An antibody Fv against a bacterial FeoA-like domain

A strand serine, contacted by both antibody chains, marks this site on a bacterial ferrous iron transporter FeoA-like domain-containing protein. All structures are models, and the effects on binding are predicted from those models rather than measured.

Target sequence: MKEHRSIRQMAVGEKACIARISAEGELGRRIRDMGLVPGAEVEIVGRAPLNDPVALRLKGFTLSLRNNEADYLFVAKRNGDQA

Starting Fv: VH: EVQLVQSGGGLVKPGGSLRLSCAASGITFSDSDMSWVRQAPGKGLEWVSVIKSDGKTGYADSVKGRFTISRDNSKNTLYLQMNSLRAEDTAVYYCARLPHDMILGSYFDYWGQGTLVTVSS VL: DIQMTQSPSSLSASVGDRVTITCRASQSIAQFLNWYQQKPGKAPKLLIYAANRLQSGVPSRFSGSGSETEFTLTISSLHPDDFATYYCQQGFFSSPITFGQGTKVEIK

Here is the predicted structure of the unmutated complex.
């Protein structure tokens, strides 16, 4: 069983797969429209000194998430990703 | 129409204090992150401080411990309290709104007119 | 700190010229690069955000490009109103917020 972690617990440079998204309404729609869906691979590429926002790399583009957006995103390690 | 109207500048001796004000209209101020940016005579732009809509603040190292950013949402007004002023704080001070978006990042979309602060004996 | 370096520091150009200004970041900032125009005695004005998005009311002769560490601002055909100083600024929130040193565009 894979453990689900918040995006906010990821280190800069860490890669993972989206496991769960708890956002509803317009925020949830916008998050899914950006490609943040279960199974998507993501990487933390930067984090602001105030710990908000965080830069998240997807395939082909980068998003800047505030904490209230990132709090809805949960990840698991990629299968076979043993570093 | 968005307006950021500044006041409170002037001449002050080293070690003195000033409070700058920035009154906003045409925006939902309570939802806005706000910032101060300064420009010394003949020089470029230097970020000074930010206050987020949730009240969290950040400061440039050059002003930490001497400057305090604050907001009064009931008056739609941003403040910068400047203490222990030094000659190198001499600049035009701008307030600016700092919106953020997932795709667009952060950027300064509206600026006040600028307020001159001169620190001189 | 993310250092932003503009090149050139100044340039002279004639009305109608194509002008290109370069901004380099000391580390990747993805697309989070903004451009501002400032005329003497005036506040800066946002031209371009997120590397290539034109702010409302900005003439289409202005365009931006680049990503990661290298970005350009282009004025396709210089107008008299475009003689100003231009600043890049990283919106990638790796403290502190930083600006390039500016590029002054002067009449030749």
């Amino acid at each position: 069983m894979k453990e689900h972690r918040s995006i906010r617990q990821m280190a800069v440079g860490e890669k993972a797969c989206i496991a769960r998204i708890s956002a509803e309404g317009e925020l949830g729609r916008r998050i899914r429209d950006m490609g943040l869906v279960p199974g998507a691979e993501v990487e933390i590429v930067g984090r602001a000194p105030l710990n908000d926002p965080v830069a998240l790399r997807l395939k082909g583009f980068t998003l800047s998430l505030r904490n209230n957006e990132a709090d809805y995103l949960f990840v698991a390690k990629r299968n076979g990703d043993q570093a | 129409e968005v307006q950021l109207v500044q006041s409170g500048g002037g001449l002050v001796k080293p070690g003195g204090s000033l409070r700058l004000s920035c009154a906003a209209s045409g925006i939902t101020f309570s939802d806005s992150d706000m910032s101060w940016v300064r420009q010394a005579p003949g020089k470029g732009l230097e970020w000074v401080s930010v206050i987020k809509s949730d009240g969290k603040t950040g400061y440039a190292d050059s002003v930490k411990g001497r400057f305090t950013i604050s907001r009064d949402n009931s008056k739609n007004t941003l403040y910068l309290q400047m203490n222990s002023l030094r000659a190198e704080d001499t600049a035009v001070y701008y307030c600016a709104r700092l919106p953020h978006d997932m795709i667009l990042g952060s950027y300064f979309d509206y600026w006040g007119q600028g307020t001159l602060v001169t620190v001189s004996s | 700190d993310i250092q932003m370096t503009q090149s050139p520091s100044s340039l002279s150009a004639s009305v109608g010229d194509r002008v290109t200004i370069t901004c380099r970041a000391s580390q990747s900032i993805a697309q989070f690069l903004n451009w501002y125009q400032q005329k003497p005695g005036k506040a800066p004005k946002l031209l371009i955000y997120a590397a290539n998005r034109l702010q409302s009311g900005v003439p289409s002769r202005f365009s931006g490009s680049g990503s990661e560490t290298e970005f350009t601002l282009t004025i396709s055909s210089l107008h008299p109103d475009d003689f100003a100083t231009y600043y890049c600024q990283q919106g990638f929130f790796s403290s502190p917020i930083t600006f390039g040193q500016g590029t002054k565009v002067e009449i030749k």

Numbering runs sequentially along each chain and follows no antibody scheme. The serine is target S64. In the starting design, heavy H100 hydrogen-bonds to it, heavy M102 pairs with it backbone to backbone, and light F32 rests against it. Heavy CDR-H3 also reaches the target's helical residues R30 and M34, while light CDR-L3 covers the stretch from target G46 to A48. Each variant is compared with the template, meaning the best design so far.

The first variant is light Q31N, in CDR-L1, where the glutamine hydrogen-bonds to the backbone of target T62. Predicted affinity stays about the same. The shorter asparagine loses the bond and only grazes T62, which suggests that this bond contributes little. The template keeps Q31.

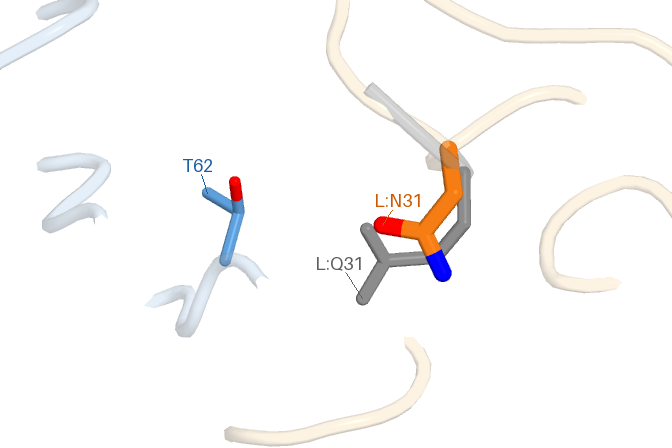
Light Q31N beside target T62, with the old side chain in gray, the new one in orange and the target in blue. In every panel, a dashed line is a polar contact in that particular model; only those that persist from model to model count as bonds in the text.

Heavy I103L changes a CDR-H3 residue that lies against target M34. Predicted affinity increases, and the variant becomes the template. Leucine contacts the same methionine, so no new partner explains the gain. It branches farther from the backbone than isoleucine does, and may simply fit this hydrophobic spot more comfortably.

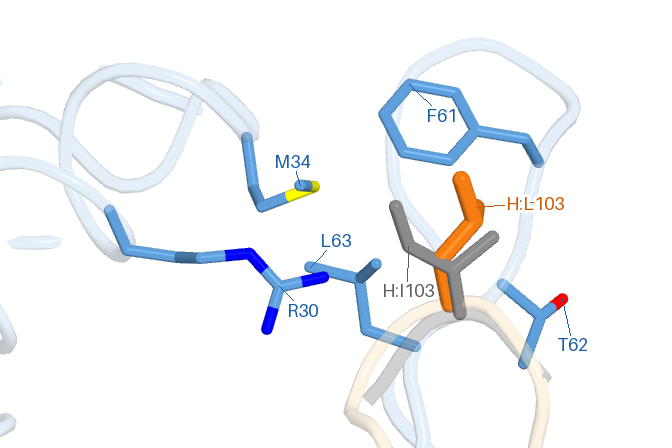
Heavy I103L with target R30, M34, F61, T62 and L63.

Light S95R replaces a CDR-L3 serine that brushes target P49 and L50. The variant is predicted to bind more weakly and is dropped. Arginine makes only faint contact with L50. A long, positive side chain probably suits this loop poorly, since it finds no polar partner to repay its bulk.

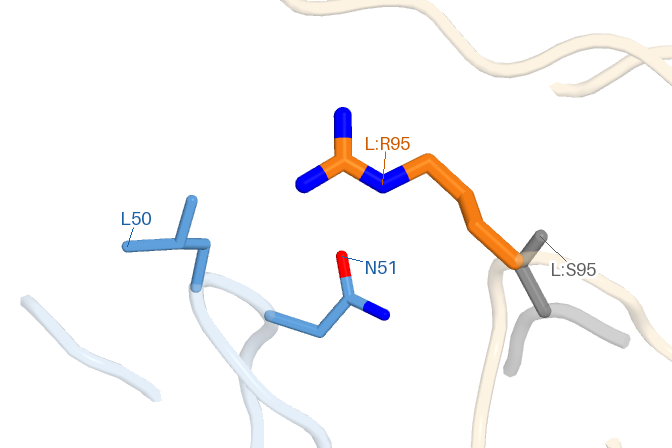
Light S95R with target L50 and N51.

In CDR-H2, heavy S53T alters a serine with no lasting contact to the target. The predicted effect is neutral. Threonine just reaches target R66, apparently too lightly to matter, and the template is unchanged.

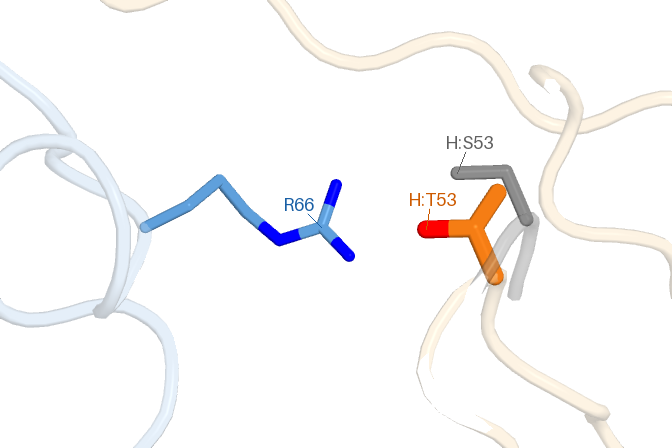
Heavy S53T near target R66.

Light S94K acts on a CDR-L3 serine at the fringe of target D52 and P53. Predicted affinity falls, so the mutation is set aside. The lysine forms no salt bridge with D52 and instead skims target R47, where a second positive charge may be unwelcome.

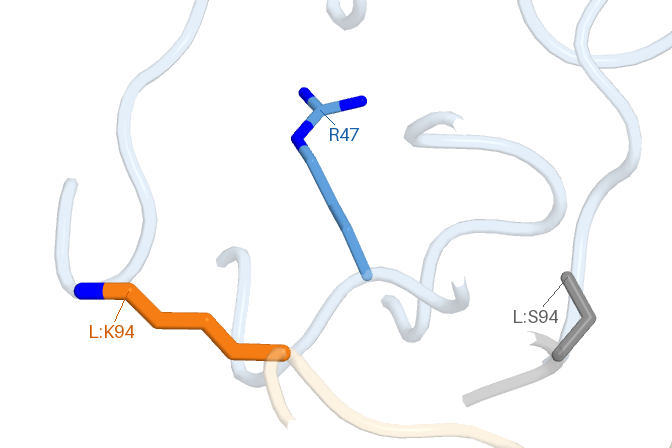
Light S94K near target R47, with the old binder laid onto the new pose.

Light F93L exchanges the CDR-L3 ring that covers target R47, A48 and P49. Predicted affinity holds level. Leucine keeps R47 and A48 but gives up P49. Elsewhere, heavy H100 gains contact with target L65, and heavy K56 comes near the like-charged target R8. An aliphatic side chain seems able to do most of the ring's work, but the template retains F93.

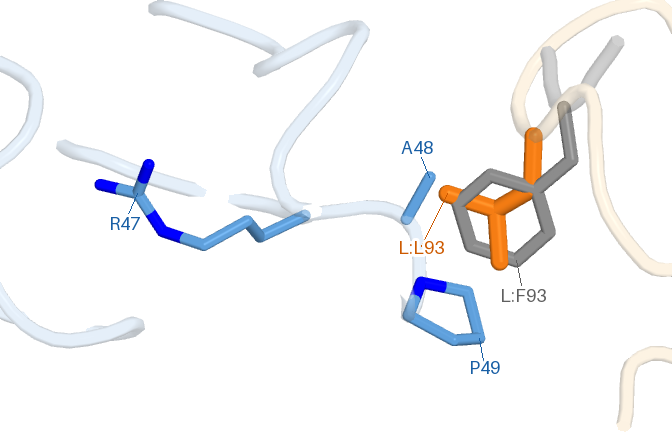
Light F93L with target R47, A48 and P49.

Heavy M102F concerns the CDR-H3 methionine that sits against target I31, L65 and E69 and pairs with the backbone of S64. The predicted effect is negative, and M102 stays. Phenylalanine preserves those interactions and adds target L27, R30 and L63. Touching more residues therefore need not mean fitting better: a rigid ring may crowd a recess that a flexible methionine can follow.

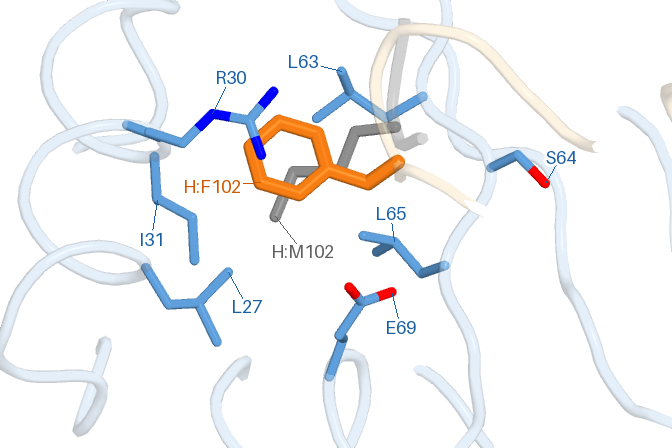
Heavy M102F among target L27, R30, I31, L63, S64, L65 and E69.

Light Q31G/F32Y/S95G combines mutations in two loops. In the template, Q31 bonds to the backbone of target T62, F32 lies across target T62, L63 and S64, and S95 brushes target P49 and L50. Predicted affinity decreases sharply, and none of the mutations is kept. G31 leaves the target, while G95 only grazes R47 and P49. Y32 hydrogen-bonds to the backbone of T62 and S64 but loses the packing on L63. The glycines may loosen their loops, or the hydroxyl may displace the ring, but the loss cannot be assigned to any one mutation.

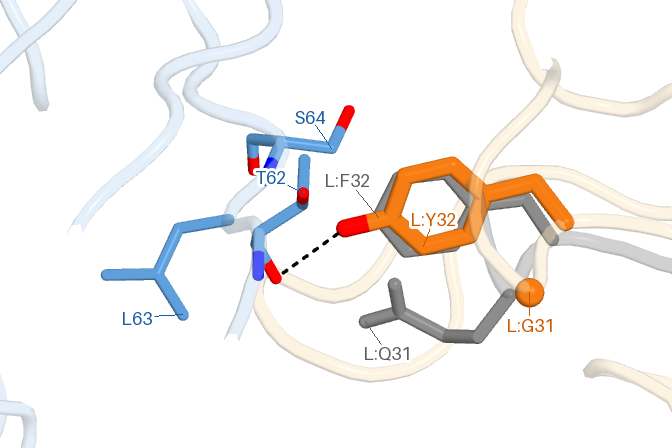
Light F32Y and Q31G with target T62, L63 and S64.

Heavy G105P changes a CDR-H3 glycine in slight contact with target S64. Predicted affinity falls steeply, and the variant is discarded. The models yield no reliable bound arrangement, so there are no new contacts to interpret. Proline restricts the backbone and removes its amide hydrogen, which could disrupt the loop that holds heavy H100 through L103 against the target.

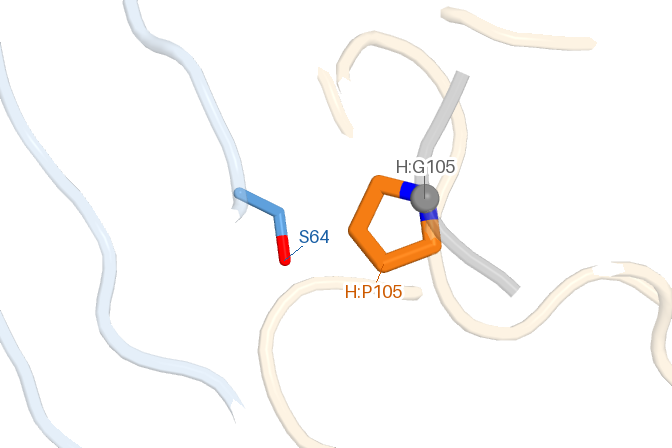
Heavy G105P near target S64.

Heavy S53T and light S94P/S95D are applied together. Heavy S53 has no stable partner, light S94 lightly meets target D52 and P53, and light S95 does the same with target P49 and L50. This variant is predicted to bind more tightly, and all three mutations enter the template. P94 now packs against P53, and D95 both contacts L50 and hydrogen-bonds to its backbone. Light F93 also extends to target G46. Heavy T53 stays off the target and was neutral alone, so the light pair is the likelier source of the gain, although their shares are not separated. Proline may stiffen CDR-L3 while the carboxylate accepts a bond from the target's main chain.

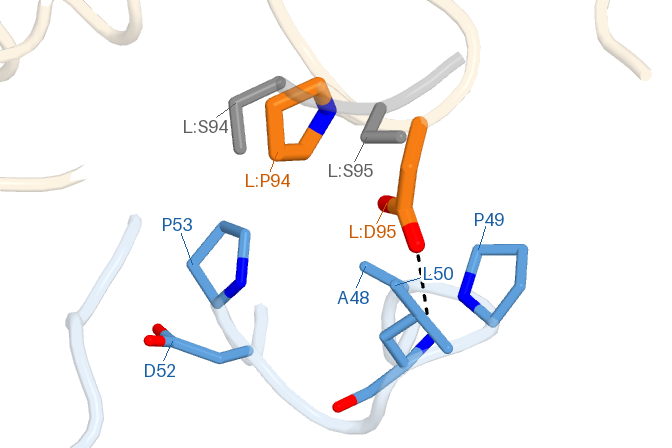
Light S95D and S94P with target A48, P49, L50, D52 and P53.

Light P94I replaces the proline that now rests on target P53. Predicted affinity decreases, and P94 remains. Isoleucine loses P53 and makes only marginal contact with target R66. Heavy K52 also loses its bond to the backbone of target D52, and light F93 slips off G46. Hydrophobicity alone seems insufficient here, and the proline's shape or backbone restraint probably matters.

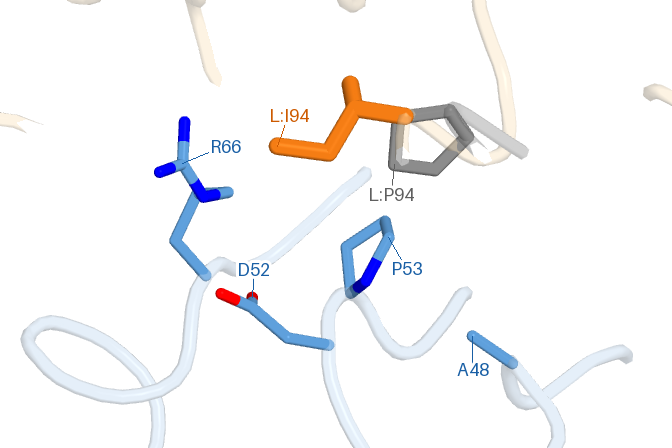
Light P94I with target A48, D52, P53 and R66.

Light F93L is tried on the current template, where the ring spans target G46, R47, A48 and P49. Predicted affinity is again essentially unchanged. Leucine holds all but P49, while heavy H100 picks up target P53, L65 and a bond to the backbone of S64. The position appears to tolerate either large hydrophobic residue, and F93 is retained.

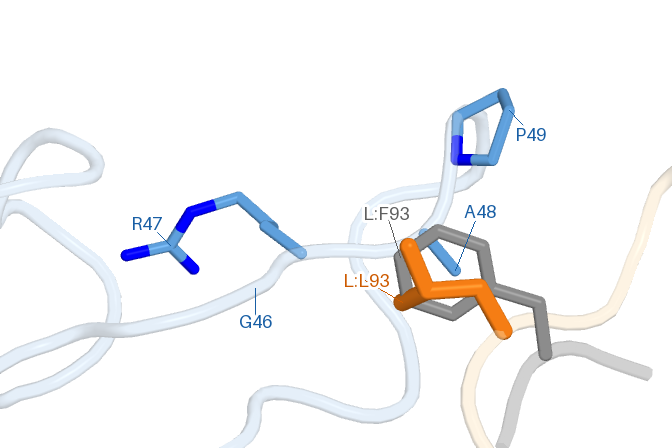
Light F93L with target G46, R47, A48 and P49.

Light A30V enlarges a CDR-L1 alanine that sits against target T62. The variant is predicted to bind more weakly and is not carried forward. Valine still touches T62, but light F32 loses T62 and L63, and light F93 loses G46. Heavy CDR-H3 gains contacts with target M34, L63 and S64, apparently without making up the difference. The extra bulk may wedge the light chain away from the strand.

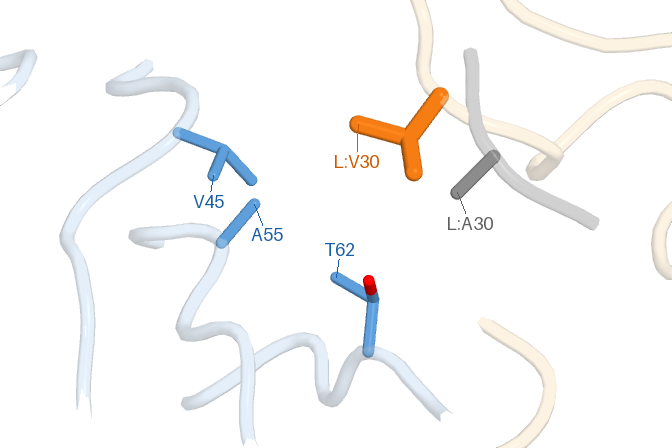
Light A30V with target V45, A55 and T62.

Light F93G removes the side chain that covers target G46 through P49. The predicted effect is strongly negative, so the template stands. Glycine only skims A48 and P53. Since leucine is tolerated, the likely cause is the loss of hydrophobic cover rather than of aromaticity, perhaps compounded by a more flexible loop.

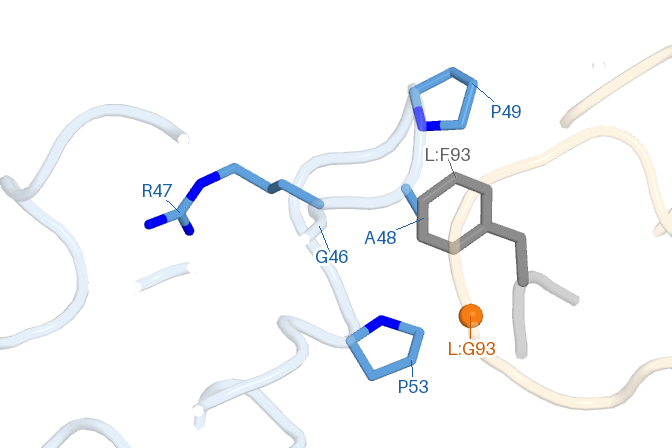
Light F93G with target G46, R47, A48, P49 and P53.

Light F93E places a charge where the ring meets that same stretch, including target R47. Predicted affinity falls, and this mutation is also left out. Glutamate makes only glancing contact with R47, A48 and P49 and forms no salt bridge, while light D95 loses its packing on target L50. Despite the arginine, this patch seems to present a largely nonpolar face to position 93.

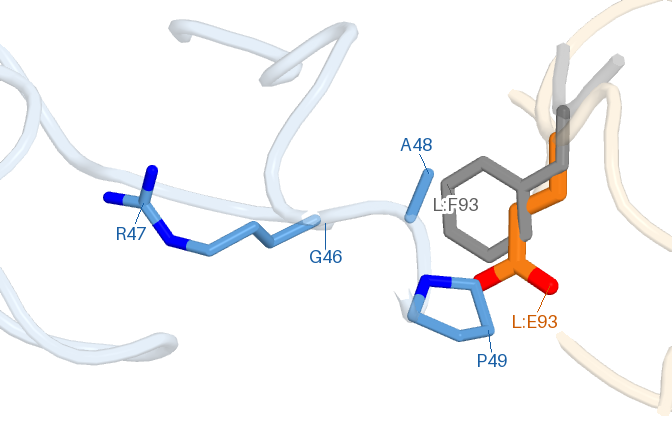
Light F93E with target G46, R47, A48 and P49.

Light D95E lengthens the aspartate that touches target L50 and bonds to its backbone. Predicted affinity rises, making this variant the template. Glutamate keeps both interactions. Heavy K52 loses its salt bridge with target D52, but also its unfavorable proximity to target R66. These contacts do not clearly explain the gain, though the added methylene may let the carboxylate reach the backbone with less strain.

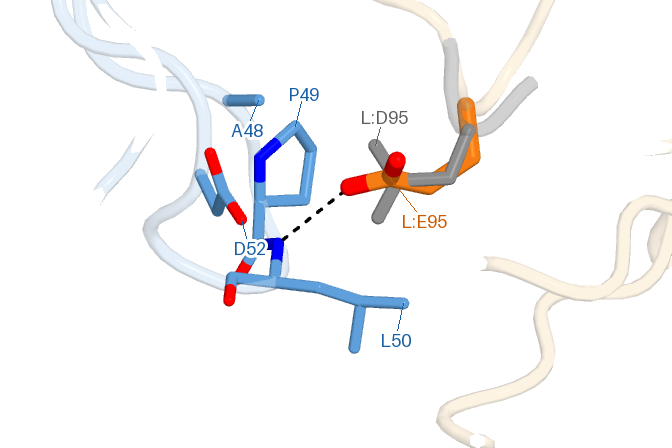
Light D95E with target A48, P49, L50 and D52.

Heavy T57V swaps a hydroxyl for a methyl on a CDR-H2 residue at the edge of target L50. Predicted affinity shows no real change. Valine is just as peripheral, which probably explains the indifference, and T57 stays.

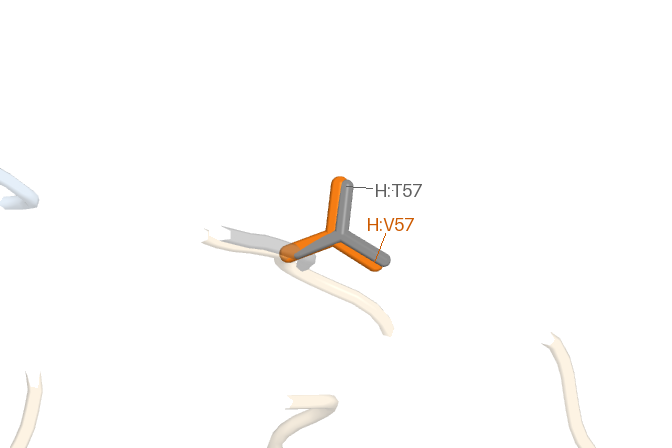
Heavy T57V, with no target residue close enough to be drawn.

The best design overall carries heavy S53T/I103L and light S94P/S95E. Its interface is modelled with confidence, and it is predicted to bind much more tightly than the starting Fv.

Final Fv: VH: EVQLVQSGGGLVKPGGSLRLSCAASGITFSDSDMSWVRQAPGKGLEWVSVIKTDGKTGYADSVKGRFTISRDNSKNTLYLQMNSLRAEDTAVYYCARLPHDMLLGSYFDYWGQGTLVTVSS VL: DIQMTQSPSSLSASVGDRVTITCRASQSIAQFLNWYQQKPGKAPKLLIYAANRLQSGVPSRFSGSGSETEFTLTISSLHPDDFATYYCQQGFFPEPITFGQGTKVEIK

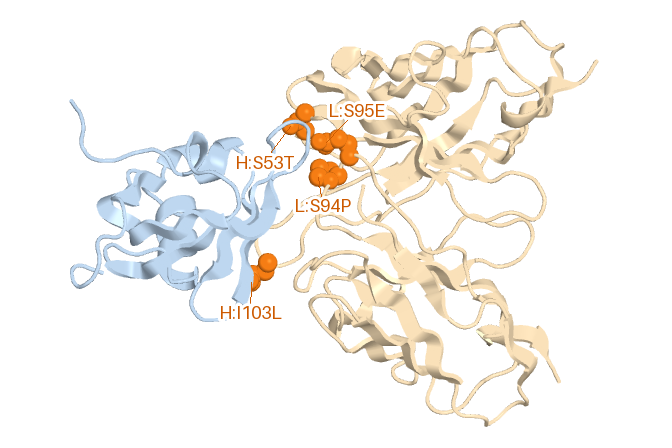
The final complex, with the target in pale blue, the binder in pale orange and the side chains that differ from the start as orange spheres.

The predictions favor a binder that grips the target strand from T62 to L65 with both chains. On the heavy side, they prefer methionine to phenylalanine at 102 and leucine to isoleucine at 103, against target M34, with glycine kept at 105. On the light side, they prefer a small alanine at 30, which leaves F32 seated on the strand. Heavy H100 on target S64 and the salt bridges from heavy D33 to target R66, heavy D101 to target R30 and light E68 to target R57 are present in both the starting and final models, but no variant tests them.

Along target G46 to P53, the predictions favor a large hydrophobic residue at light 93, proline at light 94, and an acid at light 95, preferably glutamate, directed at the backbone of L50. Light 31 and heavy 53 and 57 tolerate the conservative mutations tried. The changes they disfavor are positive side chains at light 94 and 95, glycine or glutamate at light 93, added bulk at light 30 and heavy 102, proline at heavy 105, and the combination light Q31G/F32Y/S95G.